The target is a TPM domain-containing protein from Hymenobacter lapidarius, possibly just one domain of it: MMGLARRSGGDPLQHDPRILATLMQSLEASLQDVKRVLVYVCDQSDGKQEYRHKLFGLWFQRHNAGRFVRHVVAAANGLYASVIYSKNNPFTSELEDSLPELTNKINQ

The starting design is an 80-residue minibinder: MQTFFVLDFEKKIVEVFYIDEDGDGGIYIFKFEATKEGIKLIKPITFSKNKKDEKELEKLALENIKDYAFYFLKLILKYN

Folding the sequences together gives this model.
């Protein structure tokens, strides 16, 4: 029972919906607190960051229901990041003021 | 490996979610406290069907916090 089939193609997670569902449940539970911020960074090192970014976008569309703000940073080097928080987050102004600094860091 | 950061601005806590893409498909979760002295692990890995070397994953989590979550942690810590 080697996991050879899971390692073929070098990306087993794209074919295992149970892992994605578990991840989404954990993230959703963490975001129940309106004072929290989610930062998702899709590193470009293996060339799969666009696929991961699209999967996360589907999750966001499914769970947003008008409750969350999402800022997307797409860096010139191909990296993607999303910053997500509740519309009721009391730190919204501080978060918005920090986005240019995050964008500069990601573009480094 | 994919990394998600959940930052709690009030409690100064960072949760790091790692997805191990190289074969076992596990999700590894670390919880860290951000203080003026540094970032401290307050909760070890809480979930995976397959076990990995927790020390190595903790080290990677701390390195990833340094690079991406640190800018948001600086924002949190400005008020202290």
């Amino acid at each position: 029972m080697m996991g050879l089939a899971r390692r073929s193609g070098g990306d087993p997670l794209q074919h295992d919906p149970r892992i994605l569902a578990t991840l989404m449940q954990s993230l959703e539970a963490s975001l129940q607190d309106v004072k929290r911020v989610l930062v998702y960074v899709c590193d470009q090192s293996d060339g799969k960051q666009e696929y991961r970014h699209k999967l996360f976008g589907l999750w966001f569309q499914r769970h947003n229901a008008g409750r969350f703000v999402r800022h997307v940073v797409a860096a010139a080097n191909g990296l993607y990041a999303s910053v997500i928080y509740s519309k009721n987050n009391p730190f919204t102004s501080e978060l918005e003021d920090s986005l240019p600094e995050l964008t500069n860091k990601i573009n480094q | 490996m994919q990394t998600f950061f959940v930052l709690d601005f009030e409690k100064k806590i960072v949760e790091v979610f790692y997805i191990d893409e190289d074969g076992d498909g596990g999700i590894y979760i670390f919880k860290f406290e951000a203080t003026k002295e540094g970032i401290k692990l307050i909760k070890p890995i809480t979930f995976s069907k397959n076990k990995k070397d927790e020390k190595e994953l903790e080290k990677l989590a701390l390195e990833n916090i340094k690079d991406y979550a640190f800018y948001f942690l600086k924002l949190i810590l400005k008020y202290n």

The site centers on a target strand, V37 to V41, which pairs with the binder's first strand. On one side, the binder's sheet meets the target helix carrying L23 and L27. On the other, the binder's helix lies against target residues from E94 to K105. All structures here are computed, and every statement about binding is a prediction drawn from a modeled interface, with nothing measured.

## Charge at position 8

What does D8R do at the end of the binder's first strand? Predicted affinity decreases sharply. D8 forms a salt bridge with target R36, despite sitting near the acidic target D33. Arginine would put a positive charge beside R36, a plausible cause, but the variant cannot be docked with confidence, so its contacts are unknown.

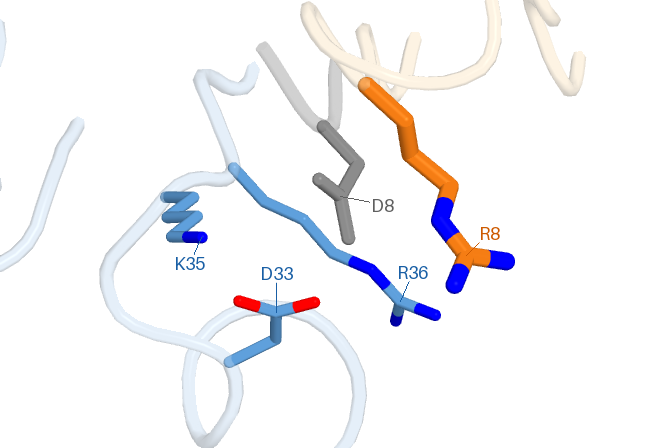
D8R near target D33, K35 and R36, with the old side chain in gray, the new one in orange and target residues in blue. Only one of the repeated predictions is pictured each time, with dashes for its possible hydrogen bonds; the text counts only contacts that most of the models share.

## Lysine in the first strand

How does F5K fare? It is predicted to weaken binding. Both residues make backbone hydrogen bonding with target V39, but only phenylalanine also rests its side chain there. A charged, flexible lysine probably suits this nonpolar spot less well than a ring.

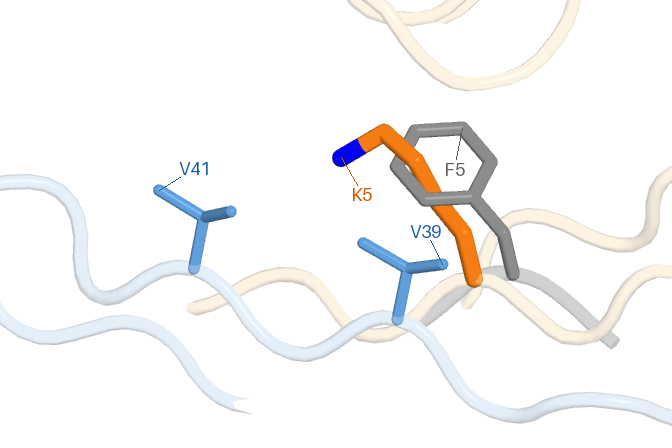
F5K with target V39 and V41.

## Charge in a loop

What about E21K, in the loop after the binder's second strand? This variant scores below the running best, still the starting design. Glutamate pairs with target R52 while lying near target D46. Lysine reverses the arrangement, pairing with D46 and crowding the positive R52, and the exchange appears to be unfavorable.

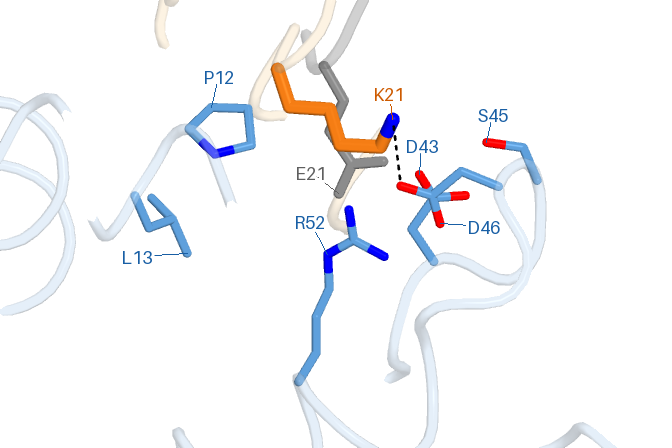
E21K among target P12, L13, D43, S45, D46 and R52.

## Leucine at position 72

What follows from F72L in the binder's helix? Predicted affinity is about unchanged. The ring touches target V39, V83, L95 and L102, while leucine keeps only L102. New contacts from binder Y68 to target I106 and binder Y71 to target L102 may compensate. F72 stays.

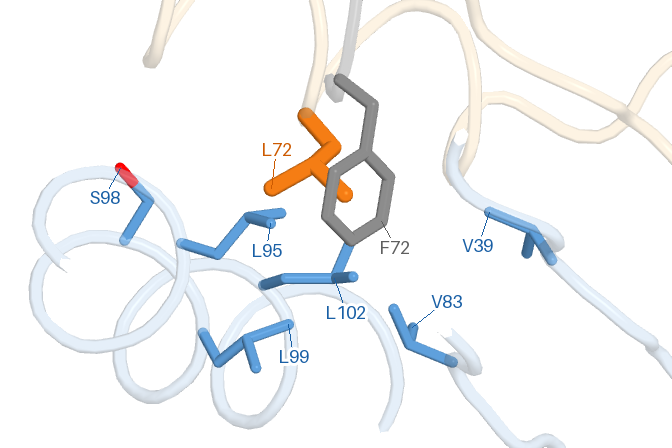
F72L with target V39, V83, L95, S98, L99 and L102.

## One turn along the helix

How does L75T compare? It is expected to be a stronger binder and becomes the running best. Leucine lies against target E94 and L95, whereas threonine only grazes target S98. Meanwhile, binder F72 reaches target L99, and binder I19 meets the target's own I19. The smaller side chain may let its neighbors settle better, although binder Y79 loses a hydrogen bond to target E94.

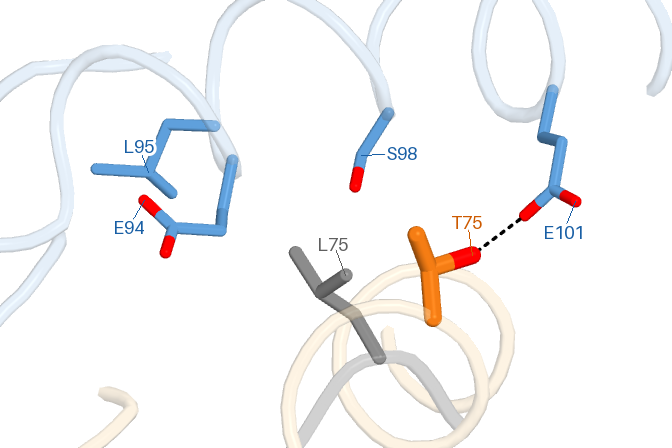
L75T with target E94, L95, S98 and E101.

## An acid near the N-terminus

What happens with Q2E, at the start of the first strand? Predicted affinity decreases. In the running best, Q2 hydrogen-bonds to the backbone of target V41 and D43 and touches target F56. Glutamate instead finds target Y40 and a salt bridge with target R52. It lacks glutamine's hydrogen-bond donor, and the new partners seem not to repay the lost ones.

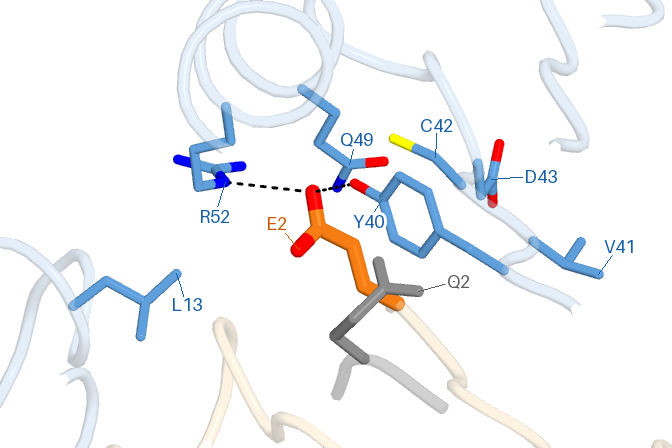
Q2E among target L13, Y40, V41, C42, D43, Q49 and R52.

## Arginine in the helix

Where does Y68R land? It scores far below the running best. Tyrosine lies against target V41 and K105, while arginine finds no lasting partner. The salt bridge from binder D67 to target K105 also disappears. A positive side chain is probably a poor match for a surface made of a valine and a lysine.

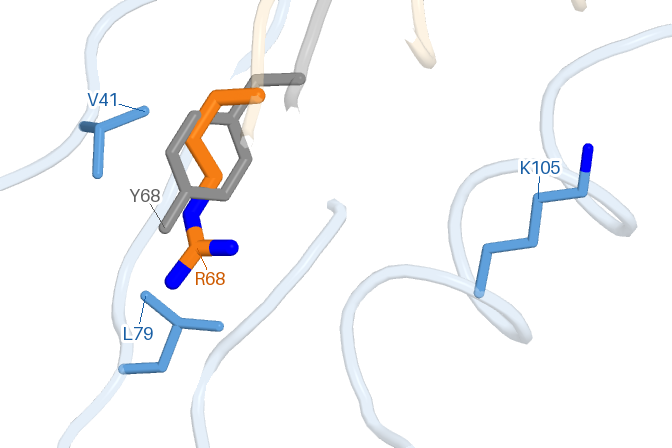
Y68R with target V41, L79 and K105.

## A longer acid in the second strand

Does D20E make a difference? Predicted binding stays about level, and D20 is kept. Neither side chain holds a contact with the target, so lengthening it while preserving the charge has little to act on.

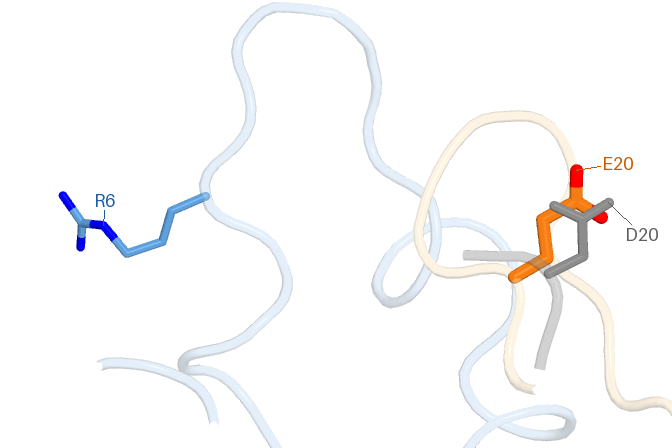
D20E with target R6.

## Branched side chains in strand and helix

What do T3V and F72I do together? The pair is predicted to weaken binding. V3 gains backbone hydrogen bonding with target V41, which threonine only brushed. I72 keeps target L102 but gives up the ring's contacts with V39, V83, S98 and L99. Leucine shed similar contacts without a clear cost, so that loss is an incomplete explanation, and neither replacement can be blamed alone.

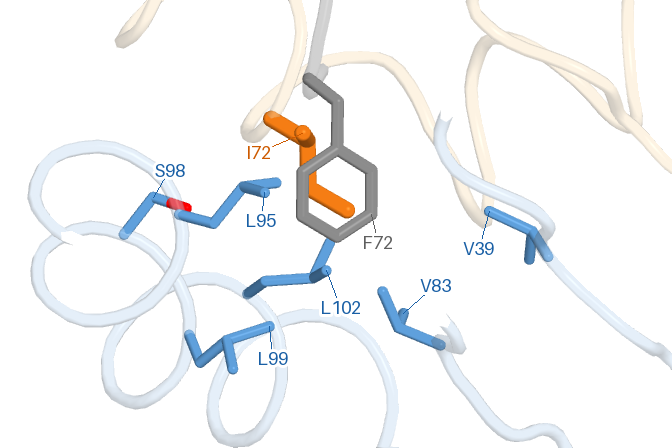
F72I with target V39, V83, L95, S98, L99 and L102.

## A nonpolar residue in the loop

How does E21L turn out? It scores about even with the running best, so E21 remains. Leucine trades the salt bridge with target R52 for packing against target L13 and R52. The bridge thus looks replaceable, which suggests that lysine's earlier trouble came from bringing a positive charge next to R52.

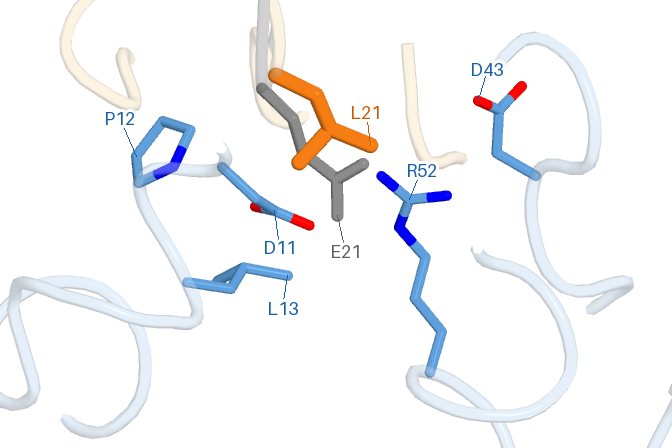
E21L among target D11, P12, L13, D43 and R52.

## A longer acid in the helix

What is the effect of D67E? Predicted affinity hardly moves, and the replacement is not kept. Aspartate forms a salt bridge with target K105, which glutamate only skims. That bridge seems to contribute little, perhaps because water competes for such charges.

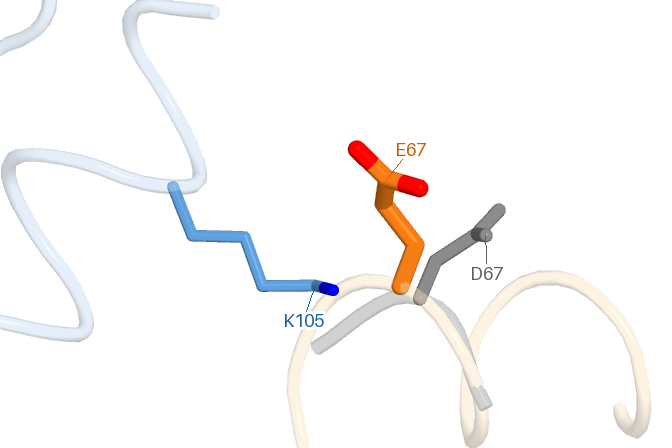
D67E with target K105.

## Positions 2 and 71

How do Q2I in the strand and Y71K in the helix fare together? The variant is expected to be a weaker binder. Isoleucine touches target C42 and R52 but cannot make glutamine's side-chain hydrogen bonds. K71 loses tyrosine's packing against target E101 and retains just a glancing contact with K105. The binder also shifts on the target, and the cost cannot be divided between the replacements.

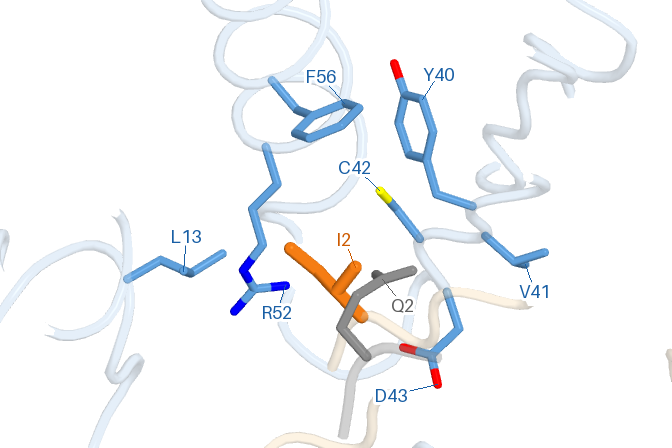
Q2I among target L13, Y40, V41, C42, D43, R52 and F56.

## Alanine in the third strand

What comes of I27A? Predicted affinity decreases. Isoleucine rests on T22 and L23 of the target helix, and alanine is too short to stay in touch with either. Leaving this largely nonpolar patch less covered is the likely cost.

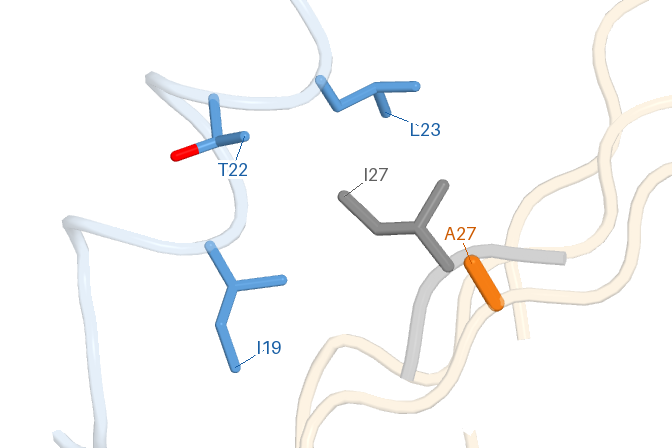
I27A with target I19, T22 and L23.

## Two isoleucines in the sheet

What about L7I in the first strand with G25I in the third? Together they are predicted to strengthen binding, and both enter the running best. I7 preserves the backbone pairing with target V37 and adds contact with target V39. Where glycine scarcely reached target I19, I25 covers I19, T22 and L23. Isoleucine suits strands and supplies nonpolar surface, so either replacement, or both, could be responsible.

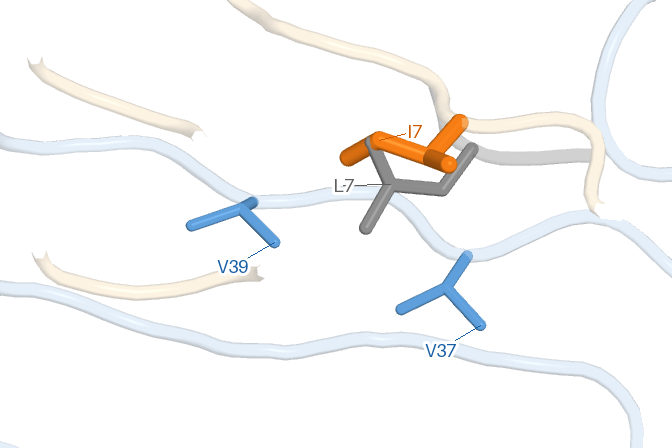
L7I with target V37 and V39.

## Valine at position 4

How does F4V, in the first strand, compare? It scores below the running best. Phenylalanine spans a hydrophobic pocket formed by target L23, M24, L27, L38, Y40 and F56. Valine still meets L27, L38 and Y40 but falls short of the rest, probably leaving the pocket underfilled.

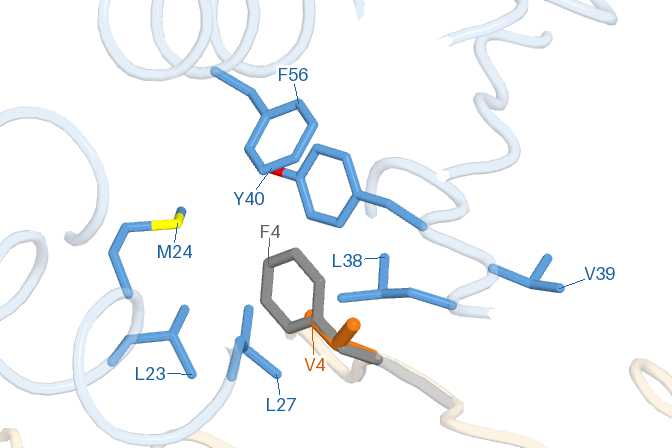
F4V among target L23, M24, L27, L38, V39, Y40 and F56.

## Threonine near the N-terminus

What does Q2T do? Predicted affinity decreases steeply. Threonine touches target C42 and hydrogen-bonds to target R52, but loses glutamine's bonds to the V41 and D43 backbone and its contact with F56. New backbone bonds from binder M1 and T3 do not make up for it. Every replacement at position 2 loses these same glutamine contacts, suggesting that its length and amide both matter, though this does not explain why threonine costs the most.

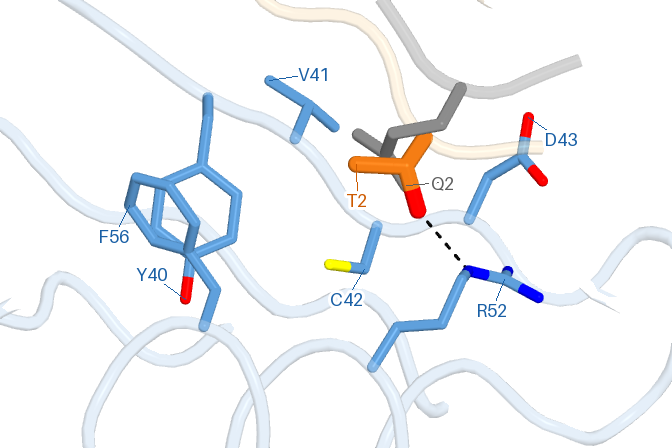
Q2T among target Y40, V41, C42, D43, R52 and F56.

## Two tryptophans in the first strand

What happens when F4W and V6W arrive together? The variant is expected to be a much weaker binder. F4 occupies its hydrophobic pocket and V6 lies against target R36 and L38, but with tryptophans no reliable bound arrangement emerges. The large rings may crowd the paired strands, although neither is tested alone.

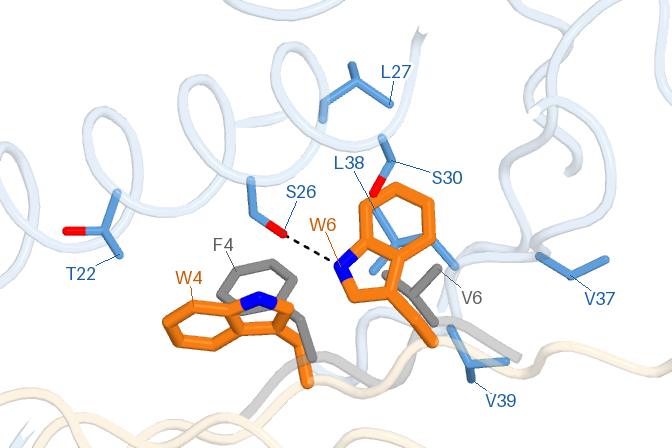
F4W and V6W with target T22, S26, L27, S30, V37, L38 and V39.

## A hydroxyl at position 5

How does F5Y fare in the first strand? Predicted affinity increases, and the replacement is kept. Tyrosine makes the same backbone pairing with target V39, and its hydroxyl has no evident target partner. Elsewhere, binder V6 regains target S30 and binder D67 gains packing against target K105, while other contacts are lost. Unlike lysine, tyrosine preserves the ring, but the contacts do not explain its advantage over phenylalanine.

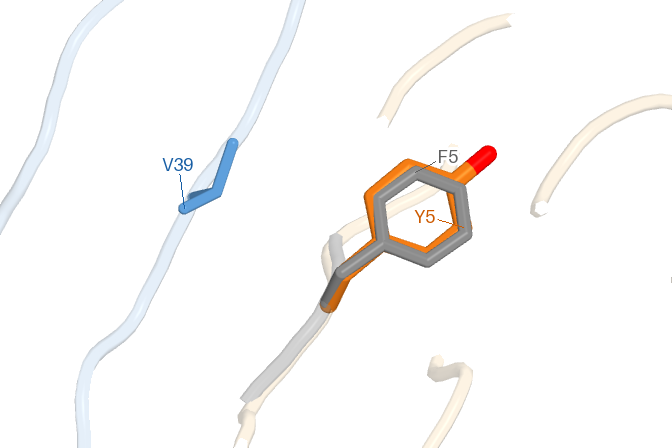
F5Y with target V39.

## The design and its target

The best design overall carries F5Y, L7I, G25I and L75T. It scores far above the start, and its interface is modeled with confidence: MQTFYVIDFEKKIVEVFYIDEDGDIGIYIFKFEATKEGIKLIKPITFSKNKKDEKELEKLALENIKDYAFYFLKTILKYN

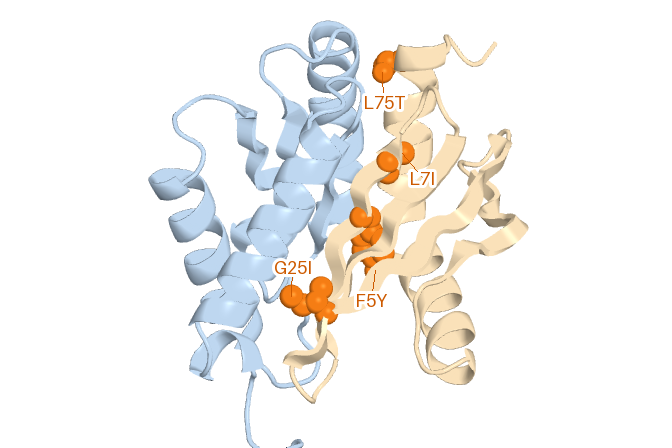
The final complex, with the target in pale blue, the binder in pale orange and side chains that differ from the start as orange spheres.

The predictions favor a binder whose first strand pairs with target V37 to V41. Along that strand, they favor glutamine at position 2 to reach the backbone of target V41 and D43, phenylalanine at 4 to fill the pocket around target L27 and F56, tyrosine at 5, and aspartate at 8 beside target R36.

On the flanks, they favor nonpolar cover for target I19, T22 and L23, supplied in the final model chiefly by binder I25, which arrived together with I7. In the binder's helix, Y68, Y71 and F72 cover the surface around target L102, although leucine is tolerated at 72. The smaller, polar threonine is preferred to leucine at 75, where it ends up hydrogen-bonded to the backbone of target E94.

The changes to avoid, by these predictions, are positive charges at binder positions 5, 8, 21 and 68, smaller side chains at 4 and 27, paired tryptophans at 4 and 6, and giving up Q2, even for a new salt bridge.